# Mutating a Nanobody Against a RusA Endodeoxyribonuclease

The target is a RusA family crossover junction endodeoxyribonuclease from Cyanophyceae.

Target sequence: MTVRQEAEKYWLSEQKATTGFVMLQVTYFYDAIAIDVDNIVKPIQDAIIGLAYVDDDQITDVLVRKRNLSSNFRIENMTSTLAEGFSRGNEFLHIVVTDAPDQEVLI

Starting nanobody, numbered sequentially along its chain: QVQLVESGGGLVQAGGSLRLSCAASRRTFPIHERAWFRQAPGKEREFVAKIDTGTGTPTYGDSVKGRFTISRDKGKNTVYLQMDSLKPEDTAVYYCAASRIFKGSGIIIEIEYWGQGTQVTVSS

Backbone model:
């Protein structure tokens, strides 16, 4: 099942997308061998048009990363959503859209 | 678009109380979580409290457990943060947040909305 197919399940009932600038964060929690991080970003950006934002030119910042489910890492802010993702024991994508960083500041 | 507006911040003596409010704009879709975060100057933003809008279940950060209470009104468009036994260390800009959450097979999508913040200053 693609990211687009999952987003479309909610589209008809949730038609209000964000119109301001946004940041996209993608974390790929993989089980064995993952594809390169740069190959997952564009399909995701395109797939959530209409759900998260109206036009992908609203995206000013992208953070994409992958993490091996079998390795040790610490999550500073474990949410119930992330905990549920981990409890299933399979690889998953965590996609977050939030307000863009201050456009007058570059860190 | 969800617009969030915080209010109720201000100056208070240590040991005192404040109640923050966060009003959300009208919308045609559900919000799945409402939360409060805070940020003191020179520090990273810190989780304070959240409430699951379906179950009403609250969760608190360790630094505020037992002193702060998150709640929501009957219309469920406004969430509150009751802050009791305030300490100078609670001084920060307090932000409310709202999240839309979509879960599928192997996919979690979160869309976050943030308010502009309200200043809370606790004098010693």
């Amino acid at each position: 099942m693609t990211v687009r197919q999952e987003a479309e399940k909610y589209w008809l009932s949730e038609q209000k997308a964000t119109t301001g600038f946004v940041m996209l964060q993608v974390t790929y929690f993989y089980d064995a061998i993952a594809i390169d991080v740069d190959n997952i970003v564009k399909p995701i950006q395109d797939a959530i048009i209409g759900l998260a934002y109206v036009d992908d030119d609203q995206i000013t910042d992208v953070l994409v990363r992958k993490r091996n489910l079998s390795s040790n890492f610490r999550i500073e802010n474990m949410t119930s959503t992330l905990a549920e993702g981990f409890s299933r024991g399979n690889e998953f994508l965590h996609i977050v859209v939030t307000d863009a960083p201050d456009q007058e500041v570059l860190i | 678009q969800v617009q969030l507006v915080e209010s109720g911040g201000g100056l208070v003596q240590a040991g005192g109380s404040l109640r923050l409010s966060c009003a959300a704009s009208r919308r045609t879709f559900p919000i799945h979580e409402r939360a409060w975060f805070r940020q003191a100057p020179g520090k990273e933003r810190e989780f304070v409290a959240k409430i699951d809008t379906g179950t009403g279940t609250p969760t608190y950060g360790d630094s505020v457990k037992g002193r702060f209470t998150i709640s929501r009104d009957k219309g469920k468009n406004t969430v509150y943060l009751q802050m009791d036994s305030l300490k100078p260390e609670d001084t920060a800009v307090y932000y409310c947040a709202a999240s839309r959450i979509f879960k599928g097979s192997g996919i979690i999508i979160e869309i976050e909305y943030w308010g502009q913040g309200t200043q809370v200053t606790v004098s010693s």

Every structure and change in binding described here is a computed prediction, not a measurement.

## Design 1

Does the binder gain or lose affinity with tryptophan in place of Ile111?

It is predicted to lose a great deal. In the binder's CDR3 loop, Ile111 nestles against the target's hydrophobic Leu51, Ala52 and Val97. With tryptophan, no reliable binding arrangement emerges, perhaps because the large ring cannot fit there. The starting design remains the incumbent, the best so far and the base for the next mutation.

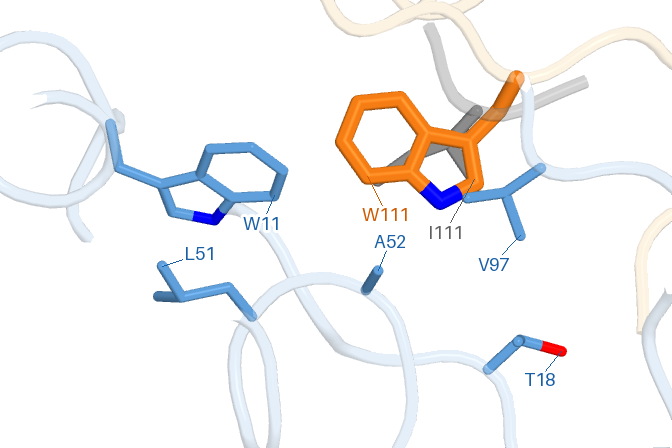
Tryptophan (orange) in place of Ile111 (gray), with target residues including Leu51, Ala52 and Val97 in blue. Each close-up shows one of several predicted models, with close polar atoms joined by dashes; the discussion ignores those that don't recur across predictions.

## Design 2

Is binding tighter or looser with isoleucine in place of Phe102?

Looser, by prediction, so the incumbent stays. This CDR3 phenylalanine lies against the target's Tyr10 and Leu51, whereas isoleucine keeps Tyr10 but trades Leu51 for Trp11. New contacts elsewhere, with the target's Glu6, Ala7 and Trp11, suggest that the loop settles differently, though they do not clearly explain the loss.

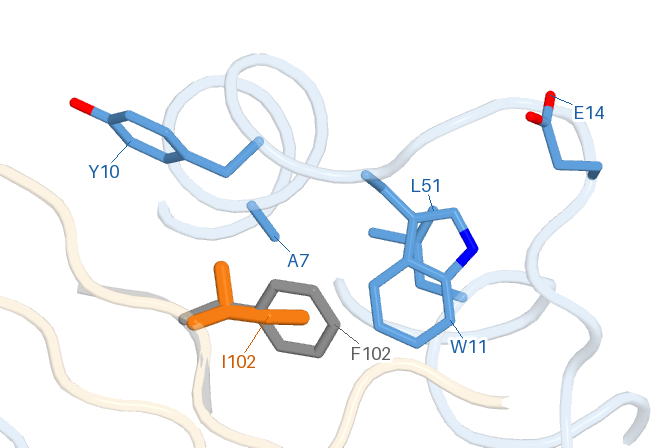
Isoleucine in place of Phe102, with the target's Tyr10, Trp11 and Leu51.

## Design 3

How would binding shift with isoleucine in place of Thr28, serine in place of Arg100 and valine in place of Ile108?

It would likely weaken sharply, and none is kept. In the incumbent, Thr28 in CDR1 grazes the target's Lys16, and Arg100 hydrogen-bonds to the backbone of its Leu51. Ile108 covers the target's Thr81, Phe92 and His94 while pairing, backbone to backbone, with Leu93 and Ile95. The mutant cannot be placed with confidence. Shortening the CDR3 side chains may remove support, but no single mutation can be blamed.

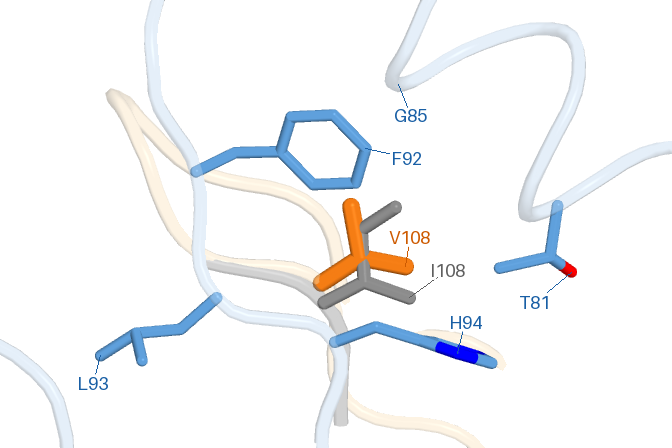
Valine in place of Ile108, with the target's Thr81, Phe92 and His94.

## Design 4

Is affinity gained or lost with valine in place of Arg100, leucine in place of Ile107 and serine in place of Glu110?

Predicted affinity is lost, and the incumbent stands. The binder docks differently: Glu110 pairs with the backbone of the target's Ile95 and Val97, but Ser110 pairs with Leu93 and Ile95 and lacks the hydrogen bond to His94. Residue 107 leaves the target's Val3 and Glu6 for Pro43, Glu91 and Phe92, while Val100 merely brushes its Thr81. CDR3 seems to have slipped along the target's strand.

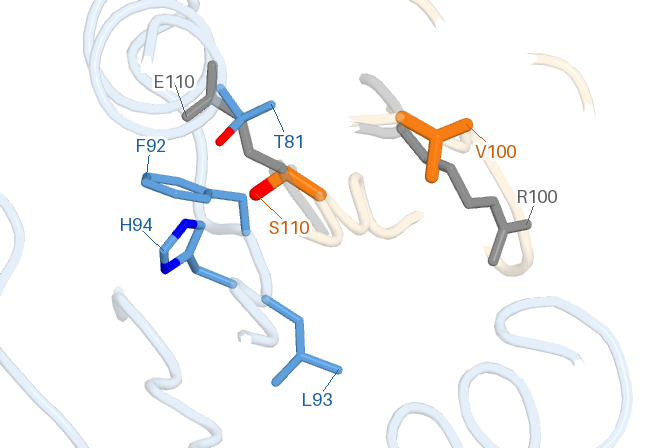
Serine in place of Glu110 and valine in place of Arg100, with the old binder laid onto the new pose beside the target's Thr81, Leu93 and His94.

## Design 5

Tighter or looser binding with arginine in place of Lys103, phenylalanine in place of Ile108 and tyrosine in place of Glu112?

Tighter, in the prediction, and this design becomes the incumbent. Phe108 preserves the backbone pairing and the contacts with the target's Thr81 and Phe92, leaving His94 to reach Glu84, Gly85 and Arg88 on a helix. A flat ring plausibly suits the space over a glycine.

Arg103 retains the salt bridge to the target's Glu84 and adds a hydrogen bond to Ser80. Tyr112, like the glutamate, rests on the target's Val96 and Thr98. The binder's framework Arg45 also gains a salt bridge to the target's Asp99. The credit cannot be divided among the mutations.

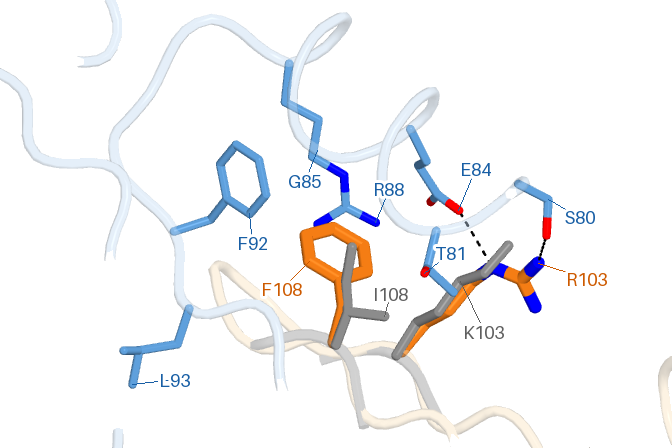
Phenylalanine in place of Ile108 and arginine in place of Lys103, with the target's Ser80, Glu84, Gly85, Arg88 and Phe92.

## Design 6

What would happen to binding with tyrosine in place of Gly104, phenylalanine in place of Gly106 and phenylalanine in place of Ile111?

It is predicted to weaken greatly, so all are dropped. Residue 104 gives up a backbone hydrogen bond to the target's Arg88 and lies against Val3 and Glu6. Phe106 keeps its backbone pairing and leans on the target's Phe92 and Leu93. Phe111 loses the target's Ala52 and reaches Trp11 and Ala17. Crowding at 111 would fit Design 1, although losing the flexible glycines could also strain the loop.

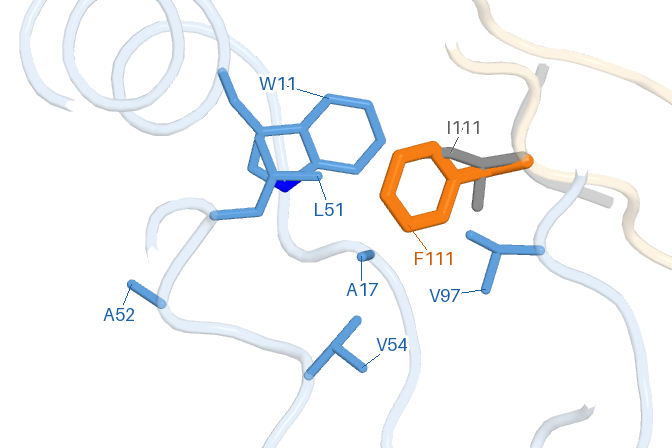
Phenylalanine in place of Ile111, with the target's Trp11, Ala17, Leu51, Ala52 and Val97.

## Design 7

Does the binder gain or lose affinity with aspartate in place of His32?

It gains predicted affinity, and Asp32 joins the incumbent. Neither side chain at this CDR1 position touches the target consistently, so the contacts do not explain the gain.

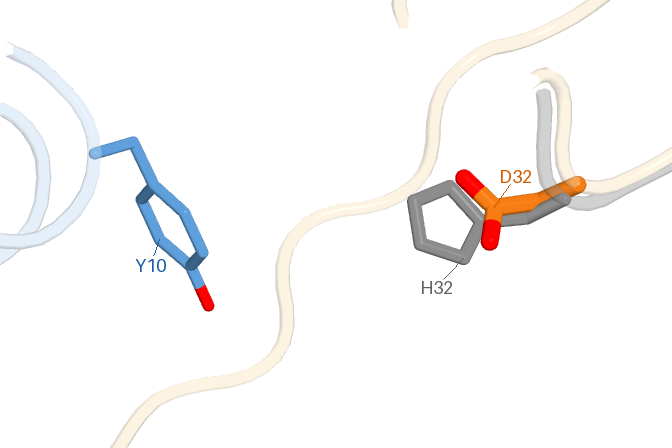
Aspartate in place of His32, with the target's Tyr10.

## Design 8

Is binding tighter or looser with lysine in place of Phe102, aspartate in place of Phe108 and glutamine in place of Glu110?

Much looser, as modelled, and the incumbent holds. Lys102 keeps the target's Tyr10 but loses Gln15 and Leu51. Asp108 forms a salt bridge with the target's Arg88 but no longer covers Glu84, Gly85 or Phe92. Gln110 loses hydrogen bonds to the target's Thr79 and His94. New charge pairs apparently cannot repay the combined loss of hydrophobic packing and hydrogen bonds.

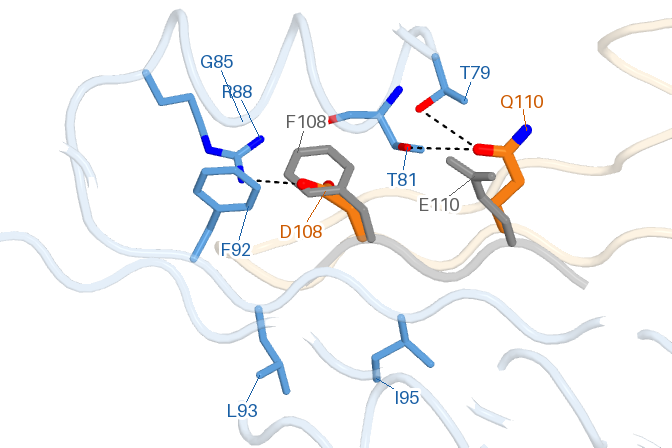
Aspartate in place of Phe108 and glutamine in place of Glu110, with the target's Thr79, Thr81, Arg88 and Phe92.

## Design 9

How would binding shift with arginine in place of Lys50, asparagine in place of Phe102 and arginine in place of Gly106?

It would probably not shift, and the incumbent remains. In CDR2, Lys50 only skims the target's Ser80, whereas arginine meets Thr79 and hydrogen-bonds to the Met78 backbone. Asn102 exchanges the ring's packing for a hydrogen bond to the target's Glu6 backbone, and Arg106 adds contact with its Asn90. Gains and losses may cancel.

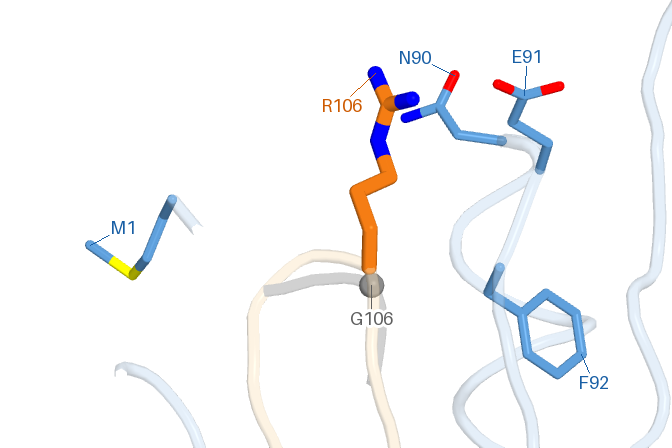
Arginine in place of Gly106, with the target's Asn90, Glu91 and Phe92.

## Design 10

Is affinity gained or lost with aspartate in place of Phe29?

Neither; predicted affinity is conserved, and the mutation is not kept. Both residues at this CDR1 position touch the target's Lys16, and their very different chemistry suggests that the contact is undemanding.

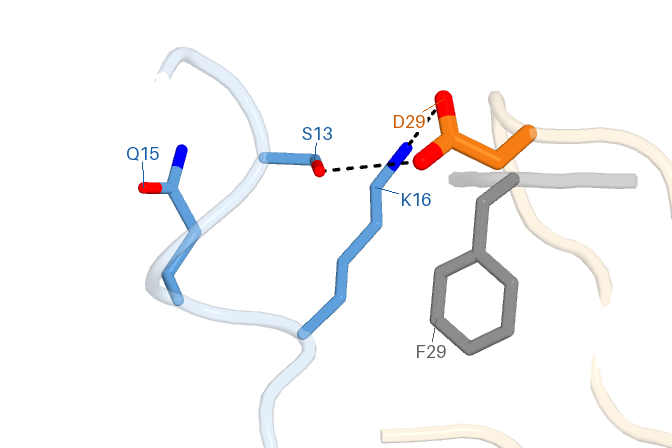
Aspartate in place of Phe29, with the target's Ser13, Gln15 and Lys16.

## Design 11

Tighter or looser binding with asparagine in place of Gly106?

Neither, by prediction, so the incumbent is unchanged. Both residues hydrogen-bond to the target's Leu93 through the backbone, which probably explains why a side chain is tolerated here without helping.

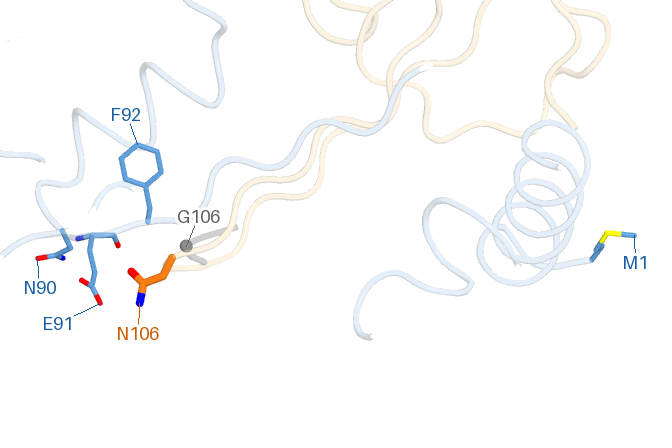
Asparagine in place of Gly106, with the target's Asn90, Glu91 and Phe92.

## Design 12

How would binding respond to aspartate in place of Glu33, methionine in place of Phe102 and arginine in place of Ser105?

It would likely weaken, and none is carried forward. The shorter Asp33 loses a faint contact with the target's Ser80, while Arg105, like serine, only grazes its Glu6 and Arg88. Met102 keeps the target's Tyr10 and Leu51 but loses Gln15. These small differences reveal no clear cause.

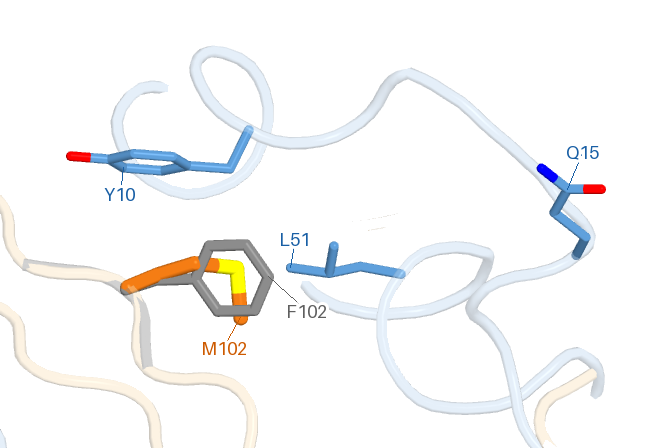
Methionine in place of Phe102, with the target's Tyr10, Gln15 and Leu51.

## Design 13

Does the binder gain or lose affinity with valine in place of Ser99, asparagine in place of Gly106 and tryptophan in place of Ile107?

It is predicted to gain, making this the new incumbent. Trp107 gives up the target's Leu93 but still lies against Val3 and Glu6, and it adds a hydrogen bond to Glu6 that an isoleucine side chain cannot donate. Nearby, the binder's Ser105 now hydrogen-bonds to the target's Glu6 and Arg88. Val99 makes no lasting contact, and Asn106 alone is neutral in Design 11. Tryptophan is thus a plausible contributor, but it is not tested alone.

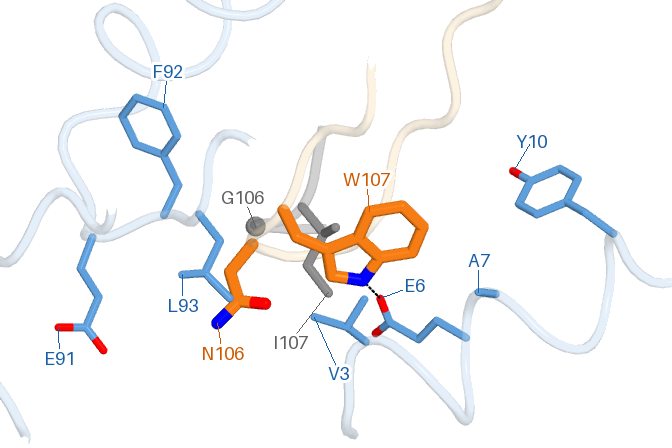
Tryptophan in place of Ile107 and asparagine in place of Gly106, with the target's Val3, Glu6 and Leu93.

## Design 14

Is binding tighter or looser with serine in place of Glu33, histidine in place of Ile101 and asparagine in place of Ser105?

Looser, as computed, so the incumbent stays. Residue 33 loses its hydrogen bond to the target's Ser80, though His101 forms one there while staying against Thr81. Asn105 keeps the backbone bond to the target's Arg88 but loses the bonds to Glu6. Design 12 also replaces Glu33 and Ser105 and also falls back, hinting that at least one of them matters.

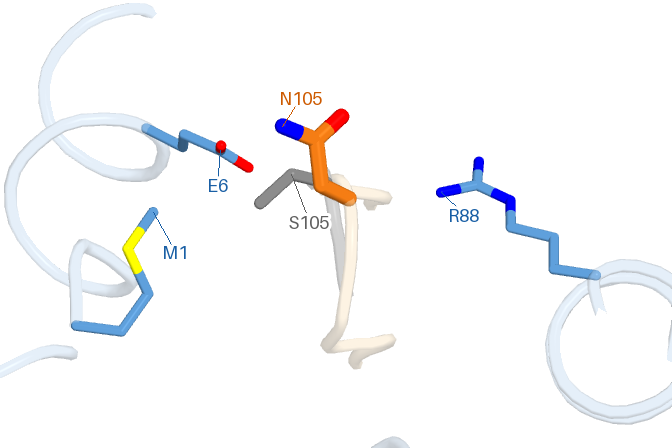
Asparagine in place of Ser105, with the target's Met1, Glu6 and Arg88.

## Design 15

How would binding shift with aspartate in place of Phe29, aspartate in place of Gly56 and isoleucine in place of Phe102?

It would probably hold steady, and the incumbent is retained. Positions 29 and 56 have little or no target contact. Ile102 reaches the target's Tyr10 and Leu51 just as phenylalanine does. The contrast with Design 2 suggests that this mutation's effect depends on the rest of the binder.

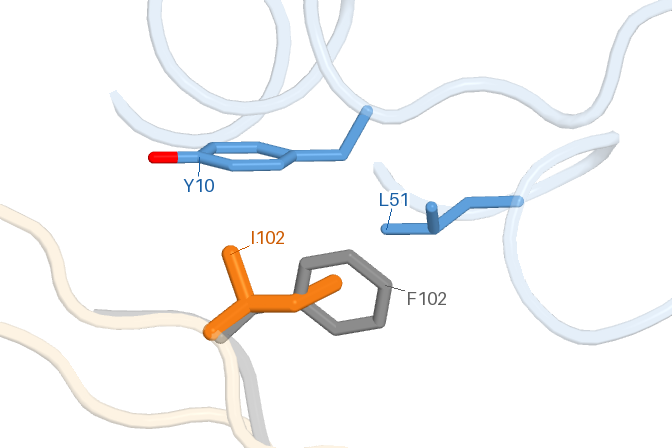
Isoleucine in place of Phe102, with the target's Tyr10 and Leu51.

## Design 16

Is affinity gained or lost with aspartate in place of Phe29, serine in place of Thr55 and aspartate in place of Gly56?

Neither; modelled affinity is conserved, and none is adopted. These CDR1 and CDR2 positions form no persistent target contact before or after, which may be why they accept the changes.

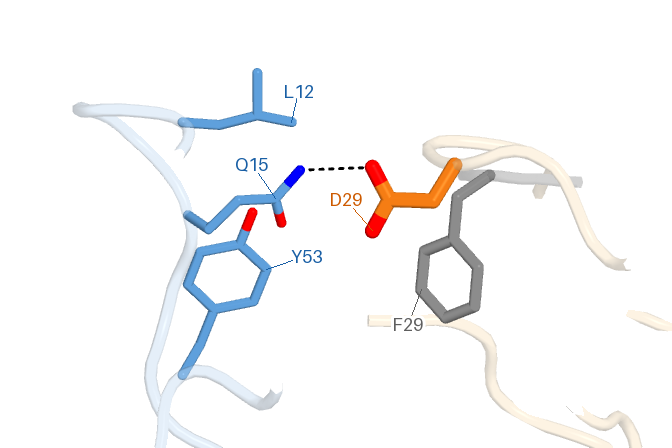
Aspartate in place of Phe29, with the target's Leu12, Gln15 and Tyr53.

## Design 17

Tighter or looser binding with aspartate in place of Phe29, serine in place of Thr55 and isoleucine in place of Phe102?

Neither is expected, and the incumbent stands. Positions 29 and 55 stay off the interface. Ile102 keeps the target's Leu51 but loses Tyr10, so that contact appears dispensable in this setting.

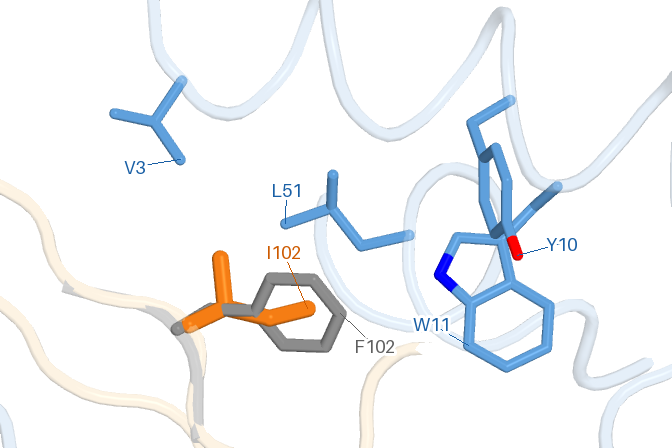
Isoleucine in place of Phe102, with the target's Tyr10, Trp11 and Leu51.

## Design 18

How would binding shift with serine in place of Thr55?

It would probably not shift, so threonine stays. The mutation removes only a methyl group, at a CDR2 position where neither residue steadily engages the target.

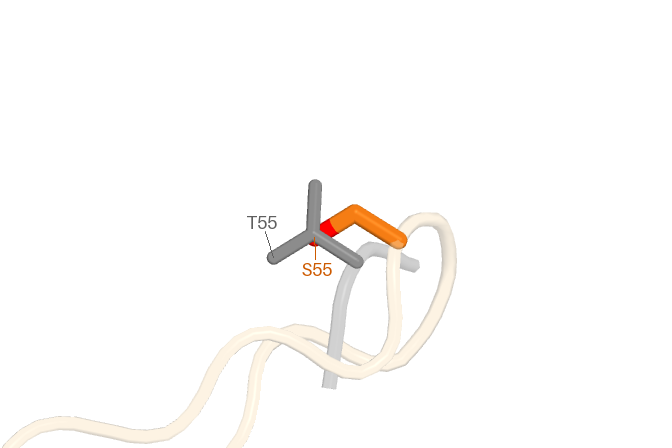
Serine in place of Thr55, with no target residue close enough to be drawn.

## What this target wants from a binder

The best overall is Design 13, predicted to bind far better than the starting nanobody, with a confidently modelled interface. It carries Arg103, Phe108 and Tyr112 from Design 5, Asp32 from Design 7, and its own Val99, Asn106 and Trp107.

Final sequence: QVQLVESGGGLVQAGGSLRLSCAASRRTFPIDERAWFRQAPGKEREFVAKIDTGTGTPTYGDSVKGRFTISRDKGKNTVYLQMDSLKPEDTAVYYCAAVRIFRGSNWFIEIYYWGQGTQVTVSS

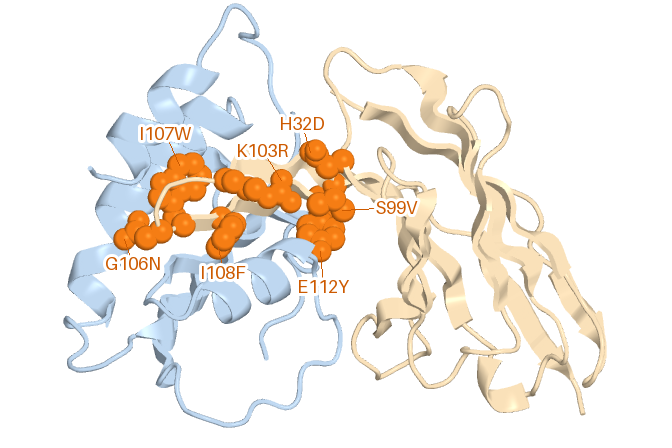
The final complex, with the target pale blue, the binder pale orange and side chains that differ from the start as orange spheres.

The predictions favor a CDR3 that lies along the target's strand, with the backbone of binder positions 106, 108, 110 and 112 pairing with the target's Leu93, Ile95 and Val97. The favored side chains, mostly judged in combination, are an aromatic ring at 108 over the target's Gly85 and Phe92, a hydrogen-bonding ring at 107 beside its Val3 and Glu6, and glutamate at 110 for its Thr79, Thr81 and His94. Isoleucine at 111 suits the target's Leu51, Ala52 and Val97.

Around this core, the best design has a positive charge at 103 for the target's Glu84, serine at 105 for its Glu6 and glutamate at 33 for its Ser80. Aspartate at 32 helps for no evident reason. Binder positions 29, 55, 56 and 106 tolerate change, and 102 does so in some settings.

The predictions argue against bulky rings at 111 and, less certainly, against a smaller or charged residue at 108, replacing Glu110, changing Glu33 and Ser105 together, or putting aromatic rings at both 104 and 106.